The binder covered a mostly helical face of an ABATE domain-containing protein from Patulibacter, where alanines and other nonpolar side chains lay among arginines and acidic residues. It was a 63-residue minibinder with two helices joined by a loop. All structures and binding effects here came from computation, and none was measured in a lab.

Target sequence: MTGPCLDERSTVSLAFANSGEPSRDAADAAGQLTAWLQQHGLLDGDGEVTRAELARFRMLRDAVRGVLHARVEGRAPDSSAVRVIDAAALAAPGTTIGVWDDDGSVTRGWRSTGGDPLDRAAATIAADVVDLVVDHGERLGTEGEGARARLVLRSPQPAAR

Starting binder: NEDWEDFLDELEEFLEEMFRMMLKYGGDLTPSEMRELIRRMIRMFRRYFRAYRRRRRRRRRRR

A model of the two together, with the target as the first chain:
């Protein structure tokens, strides 16, 4: 690996922002979002996204993308996007924890303790986007063109090869 | 009554956000699913408004 990266929590919001619309069928999309959340450790293996929650997570993704794009463009984010993110974080408040490895190293983690599992998943994403913007916003960029441009986080790795 | 006016502005924006979300994402939901969405949004923003009022009290104390 070519250099330091964000902790695992902070990369999940970027991955969420780039998780596109996988299906036109709402039932299929809800299942695909369930699998996505499980794949990223945001939802237990027996949890499930309802169609109502799919609607909420689509709104959250639009807000996250809006905030990240605003940071890339050097402008203030839309206040409605900020409110969605803040409300999601506050619905299941969390705290900073340490992720302690056997080799004595520690990385910063975050754990939500309130709400139901989907509230905790949304809050984790919301908290992660704030950390990403605050701690690493200058490394944010886009690749590609138009509405399908991917949000990327550029490594501070030296370019020497 | 500056706190009350600020609260009403935030409530208005919350209601507009709920309405936009229902229009954008709720068109194919059954009535039961729509009720679930609305309930979850109200729960989420209720906690937001409690935190908002706490922030407003801190700002008043600074003056």

## Mutant 1: E17K/Y25I/R40E

In the binder's first helix, E17 formed a salt bridge with target R83, and Y25 lay against target A55, R58, M59 and D62. In the second, R40 paired with target E53 and D116. A note on this trio: predicted binding went down.

No reliable pose emerged. Both charge reversals could have created repulsion, but their effects could not be separated from losing the tyrosine.

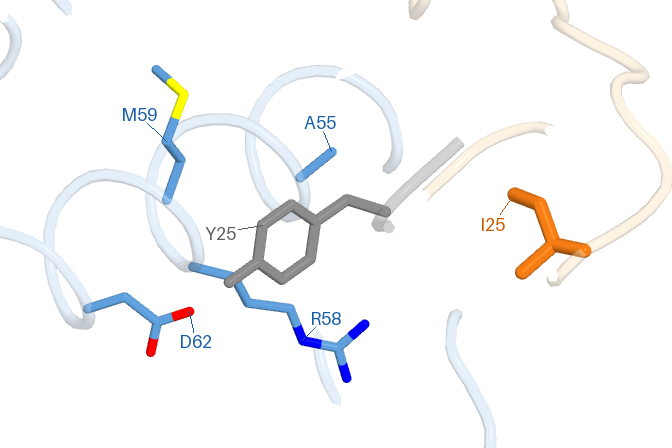
Y25I laid onto the earlier pose near target A55, R58, M59 and D62, with the old side chain gray, the new one orange and target residues blue. Here and below, any dashes link polar atoms that lie close in one sampled model; the text goes by what most predictions agree on, which may be fewer bonds.

## Mutant 2: Y25L

This time only Y25 changed, a residue that both packed against the target and hydrogen-bonded to its D62. The model said Y25L weakened the interface.

The binder could not be placed with confidence. Leucine is hydrophobic, but probably could not replace the combination of a broad ring and a polar tip.

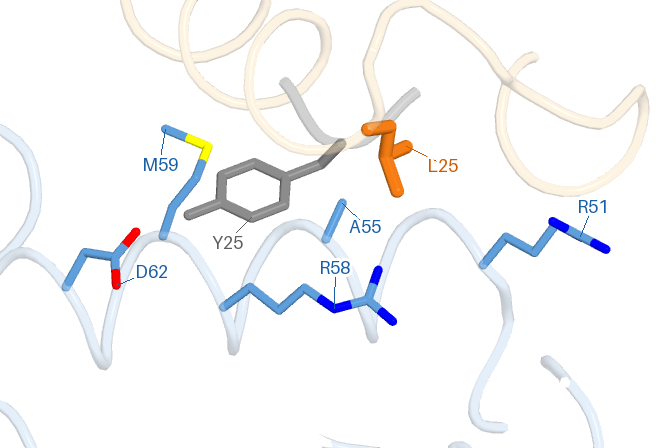
Y25L near target R51, A55, R58, M59 and D62.

## Mutant 3: Y48H

Y48, in the binder's second helix, rested on target R83, D86, A87 and L90. With Y48H, the complex was predicted to form less readily.

The pose was again uncertain. Histidine's smaller, more polar ring likely covered this patch less well.

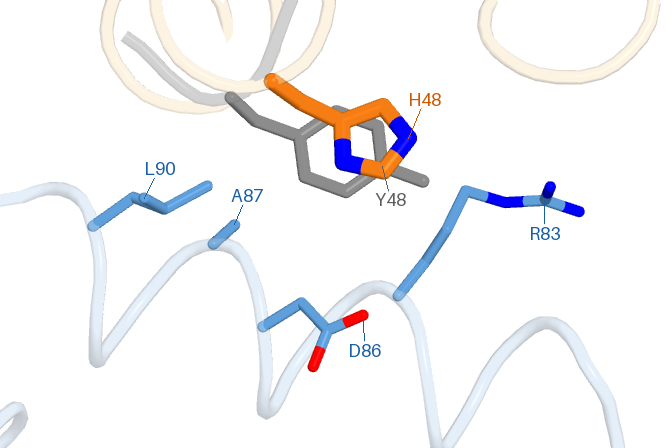
Y48H near target R83, D86, A87 and L90.

## Mutant 4: R40I

Binder R40 had salt bridges to target E53 and D116, but also sat near the positive target R56. The computed call for R40I was that binding went up by a wide margin, and this became the working design.

I40 packed against target A52, E53 and R56, while binder R43 picked up the pairing with E53, though it too came near R56. A compact nonpolar group apparently suited the site, since it could lie against the carbon stems of charged side chains without repelling them.

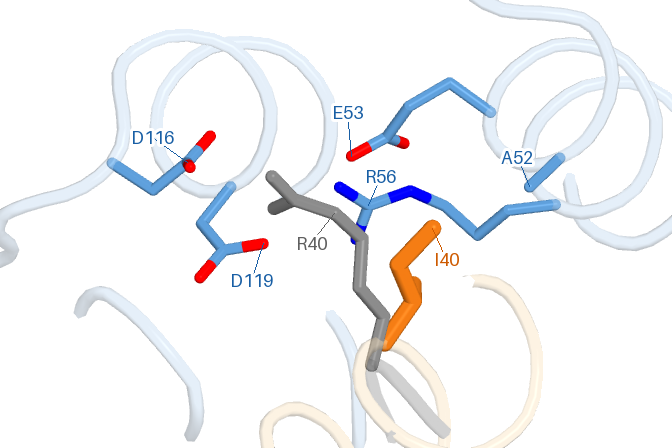
R40I near target A52, E53, R56, D116 and D119.

## Mutant 5: E17D/F45A/R47A/A51G

Binder E17 paired with target R83. Farther along the binder, F45 touched target A87, R47 lay on L90 and P93, and A51 grazed L90. Relative to the working design, this mutant was predicted to bind better, and all four substitutions were kept.

D17 retained the salt bridge and packed on target S80, A47 sat on target L90 and A91, and A45 and G51 made no lasting contact. Binder E10 also reached target R83. Smaller side chains may have let the helices settle more comfortably, but no single one could be credited.

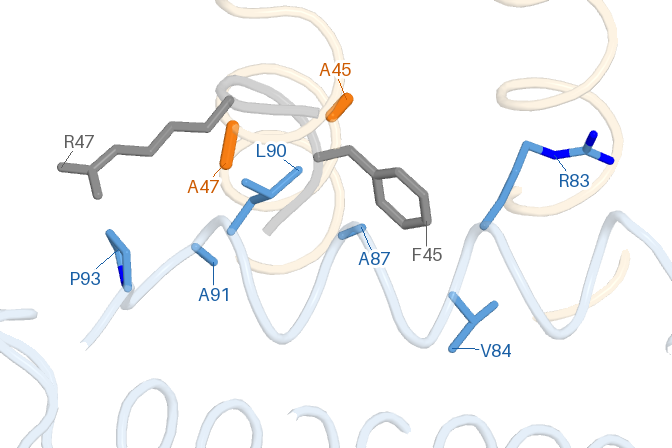
R47A and F45A near target R83, A87, L90, A91 and P93.

## Mutant 6: E13S/F14H/L29V/R43M

Binder E13 paired with target R83, F14 packed on target R83 and A87, and loop residue L29 leaned on target R51. Binder R43 bridged to target D116 and D119. For this set, predicted binding dropped steeply.

No dependable pose remained. Methionine cannot form salt bridges with the aspartates, which made R43M one suspect among the four.

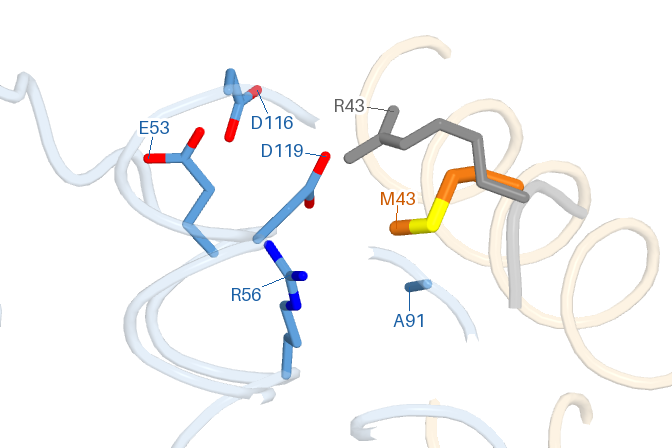
R43M near target E53, R56, D116 and D119.

## Mutant 7: D17E/R20K/M44L

Binder D17 touched target S80 and R83, R20 had no steady partner, and M44 rested on target A87. The model said these substitutions left the interface about as strong, and they were not kept.

E17 stayed on S80 but lost the salt bridge, K20 remained free, and L44 still met A87. Binder R43 regained target E53. Each swap preserved its chemical class, which may explain the flat result.

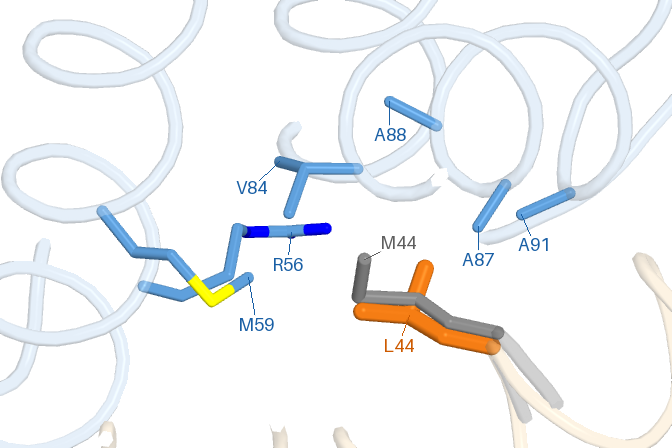
M44L near target R56, M59, A87 and A91.

## Mutant 8: D28Y/L37Y/R43V/Y48N

In the binder loop, D28 held target R51 by a salt bridge and a backbone hydrogen bond. In the second helix, L37 touched target A55, R43 paired with D116 and D119, and Y48 covered R83, D86 and A87. With these substitutions, the complex was expected to form far less readily.

The model found no convincing pose. Losing the Y48 ring fitted mutant 3, though the lost charges or crowding by Y37 could also have contributed.

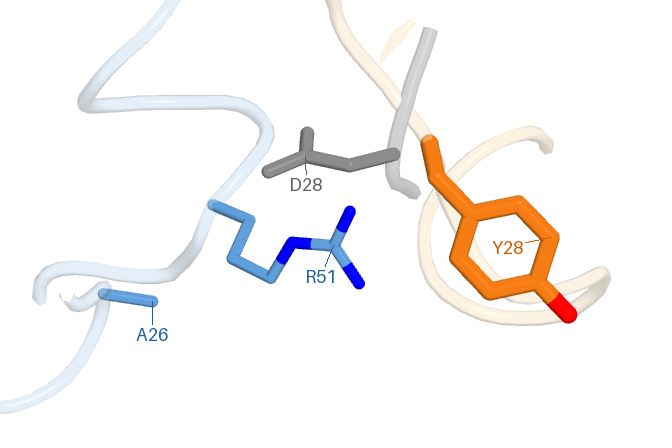
D28Y near target A26 and R51.

## Mutant 9: D28Q

Here the binder's D28, with its salt bridge and backbone hydrogen bond to target R51, changed alone. The call for D28Q was flat predicted binding, so D28 stayed.

Q28 kept only the hydrogen bond. The charge seemed dispensable, perhaps because binder E33 also paired with R51.

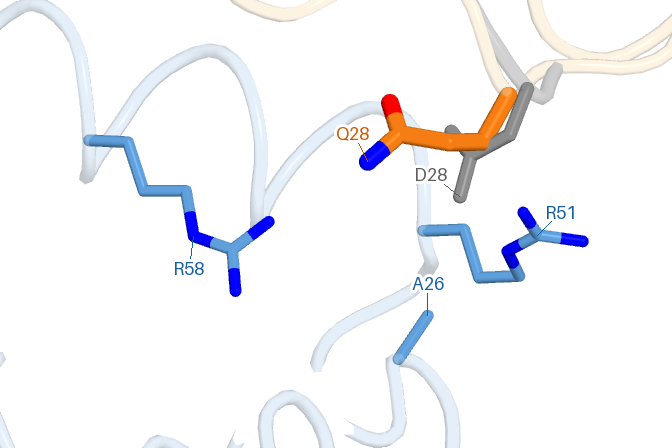
D28Q near target A26, R51 and R58.

## Mutant 10: L29D/E36G/R43Y/M44V

Binder L29 packed on target R51, and E36 hydrogen-bonded to target T50 and touched A52. R43 held the target's D116 and D119, and M44 met its A87. Against the working design, this mutant was predicted to bind much worse.

Its placement was unreliable. Possible causes included the lost arginine, a charge replacing a nonpolar loop contact, and glycine destabilizing the second helix.

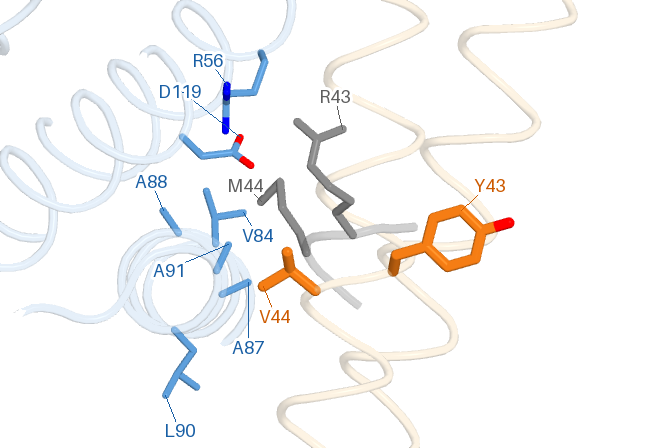
R43Y and M44V laid onto the earlier pose near target R56, A87, A91 and D119.

## Mutant 11: E10T/F14Y/E33Y/A47M

Binder E10 and E33 formed salt bridges with target R83 and R51, respectively. F14 lay on target R83 and A87, and A47 on target L90 and A91. A note on this combination: computed binding fell sharply.

There was no trustworthy pose to inspect. Removing acids that faced target arginines was a plausible cost, but no substitution was isolated.

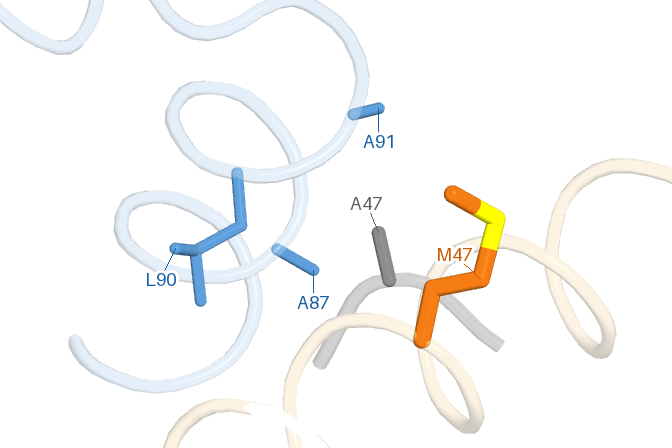
A47M laid onto the earlier pose near target A87, L90 and A91.

## Mutant 12: E13A/L29F/M44L

Binder E13 paired with target R83, L29 touched target R51, and M44 touched target A87. The model said this trio strengthened the interface, and it became the working design.

F29 spread across target R51 and A52. A13 only brushed target R83, and L44 lightly touched R56, M59, A87 and A91. Binder D17 gained a hydrogen bond to target S80, while D28 lost its backbone bond to R51. The phenylalanine's broader packing was a plausible contributor, though it was never tested alone.

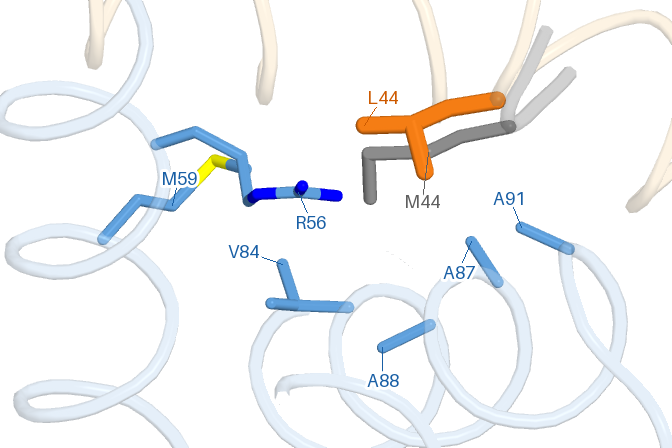
M44L near target R56, M59, V84, A87 and A91.

## Mutant 13: D17Y/F29W/E36Y

Binder D17 bonded to target S80 and R83, F29 covered target R51 and A52, and E36 hydrogen-bonded to target T50. With all three changed, the complex was predicted to form much less readily.

Y17 packed on target M59, S80 and V84, W29 kept the same partners, and Y36 hydrogen-bonded to target E53. The added bulk apparently did not make up for the polar bonds lost at 17 and 36, or for binder R43 letting go of target D116.

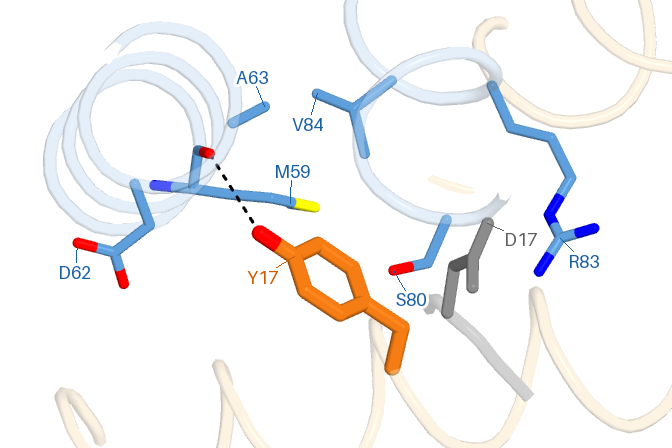
D17Y near target M59, S80, R83 and V84.

## Mutant 14: D6E

D6, early in the binder's first helix, had no persistent target contact. The computed call for D6E was essentially unchanged binding, and it was not carried forward.

E6 made no steady contact either, as expected for a conservative swap away from the interface.

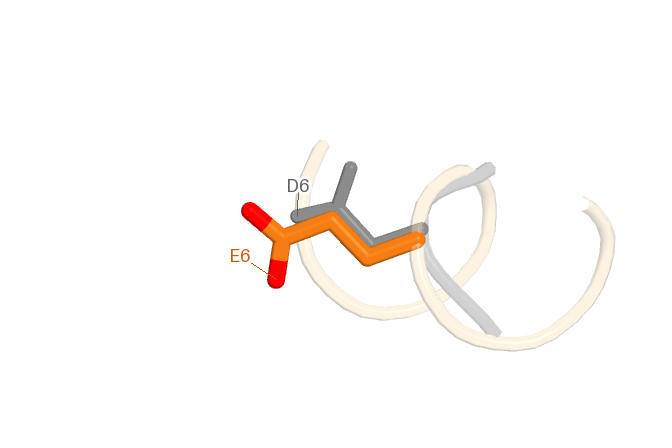
D6E, with no target residue close enough to draw.

## Mutant 15: E10Y/F14L/F29I

Binder E10 grazed target R83, F14 grazed R83 and A87, and F29 packed on target R51 and A52. Relative to the working design, predicted binding was far worse.

Y10 packed on target R83 and hydrogen-bonded to its backbone, and L14 met A87. However, I29 scarcely reached R51, and binder D17 and M18 came off target S80 and M59. Those losses probably outweighed the new contacts.

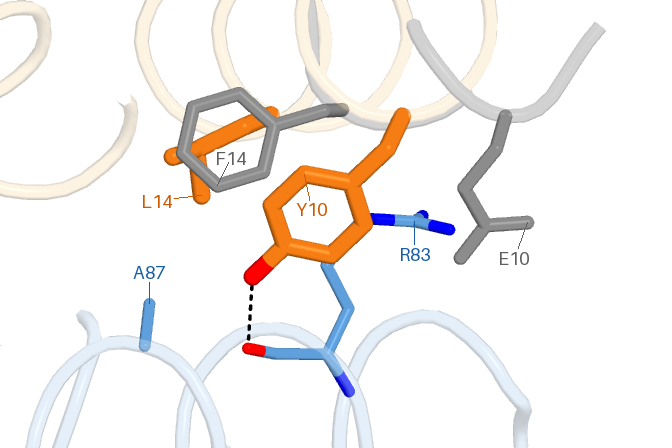
E10Y and F14L near target R83 and A87.

## Mutant 16: F14M/R20S/K24H/D28W

Binder F14 lightly touched target R83 and A87, and R20 brushed target S80. K24 and D28 formed salt bridges with target D62 and R51, respectively. For these four, modelled binding went down.

M14 grazed R83, S20 and H24 had no steady partners, and W28 made a backbone hydrogen bond to R51. Since D28's charge had been dispensable earlier, losing the K24 salt bridge was a likelier cause, though unproven.

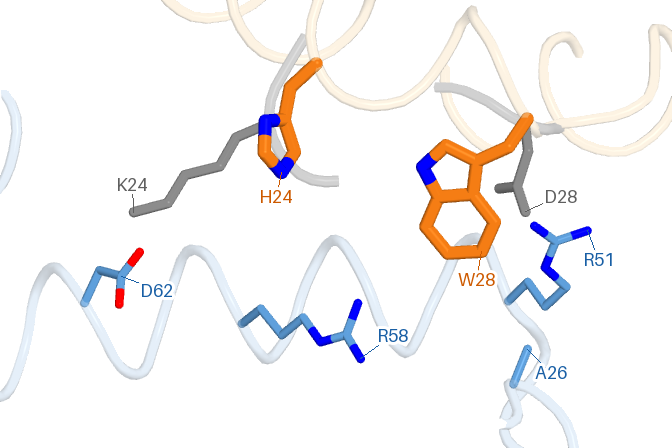
D28W and K24H near target R51, R58 and D62.

## Mutant 17: M21T/I40V/A47T

Binder M21 lay on target A55, R56 and M59, I40 on A52, E53 and R56, and A47 on L90 and A91. The model said these substitutions left the interface roughly intact, and the working design stayed.

T21 kept A55 and M59, V40 kept E53 and R56, and T47 kept A91. New packing by binder F29 and L37 on target A55, and by M41 on M59, may have offset the losses.

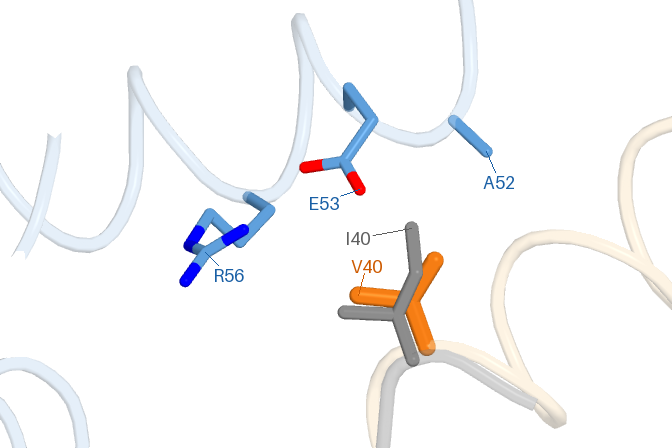
I40V near target A52, E53 and R56.

## Mutant 18: Y25Q

Binder Y25 packed on target A55 and R58 and hydrogen-bonded to D62. With Y25Q, the complex was expected to form less readily.

Q25 preserved those contacts, added target M59 and made a backbone hydrogen bond with R58. Elsewhere, binder D17 lost its hydrogen bond to target S80, and D28 its salt bridge to R51. The local contacts did not explain the decline, but alongside Y25L it suggested that the rigid ring itself mattered.

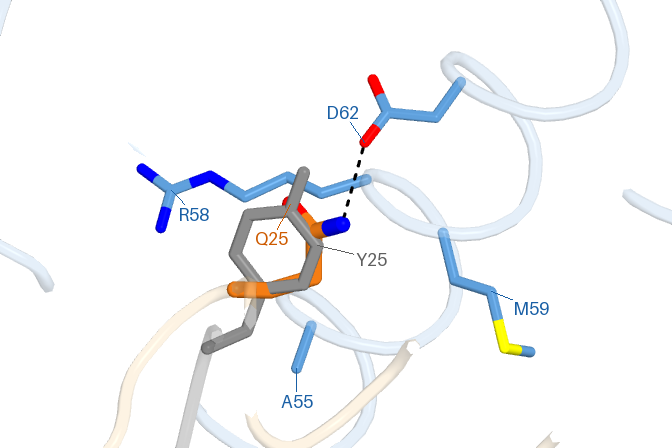
Y25Q near target A55, R58, M59 and D62.

## Mutant 19: M21L/E36Y/R43N/L44I

Binder M21 covered target A55, R56 and M59, and E36 bonded to target T50. R43 paired with the target's E53, D116 and D119, while L44 made only light contacts. The call for this mutant was a large fall in predicted binding.

No pose could be trusted. Every mutant lacking R43 had fared much worse, which pointed to its salt bridges, although other substitutions always came along.

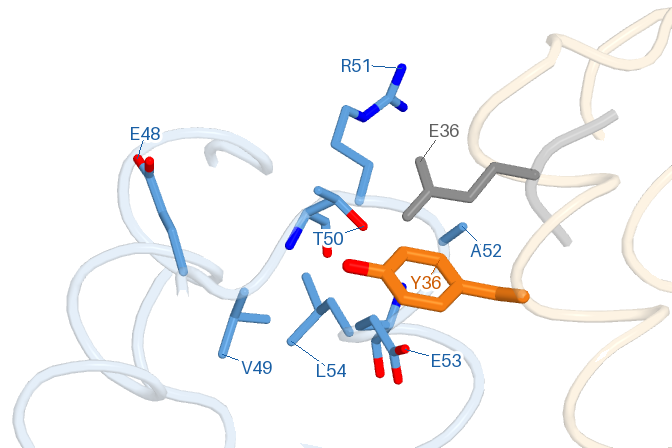
E36Y laid onto the earlier pose near target T50, R51, A52 and E53.

## What the target wants from a binder

The best design was mutant 12, carrying E13A/E17D/L29F/R40I/M44L/F45A/R47A/A51G. It had a confidently modelled interface and was predicted to bind far better than the start.

Final binder: NEDWEDFLDELEAFLEDMFRMMLKYGGDFTPSEMRELIRIMIRLARAYFRGYRRRRRRRRRRR

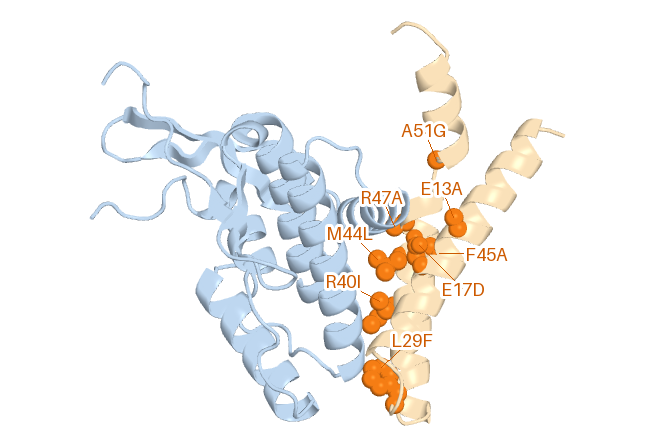
The whole final complex, with the target pale blue, the binder pale orange and the side chains that differ from the start as orange spheres.

The clearest predicted preferences came from single substitutions. They favored a branched nonpolar residue at binder position 40, against target A52, E53 and R56. They also favored tyrosine at 25, beside target A55, R58 and D62, and at 48, over target R83, D86 and A87.

With less certainty, the predictions favored arginine at binder 43 for target E53, D116 and D119, lysine at 24 for D62, and aspartate at 17 for S80 and R83. Binder F29 and E33 held target R51, E36 bonded to T50, and M18 and M21 covered M59. A small residue at 47 suited target L90 and A91, while binder positions 6 and 28 tolerated mild changes.

The predictions argued against shrinking either tyrosine, removing R43, or trading the acids at 17 and 36 together for aromatic rings. An individual salt bridge could be expendable, but extra contacts alone did not guarantee better predicted binding.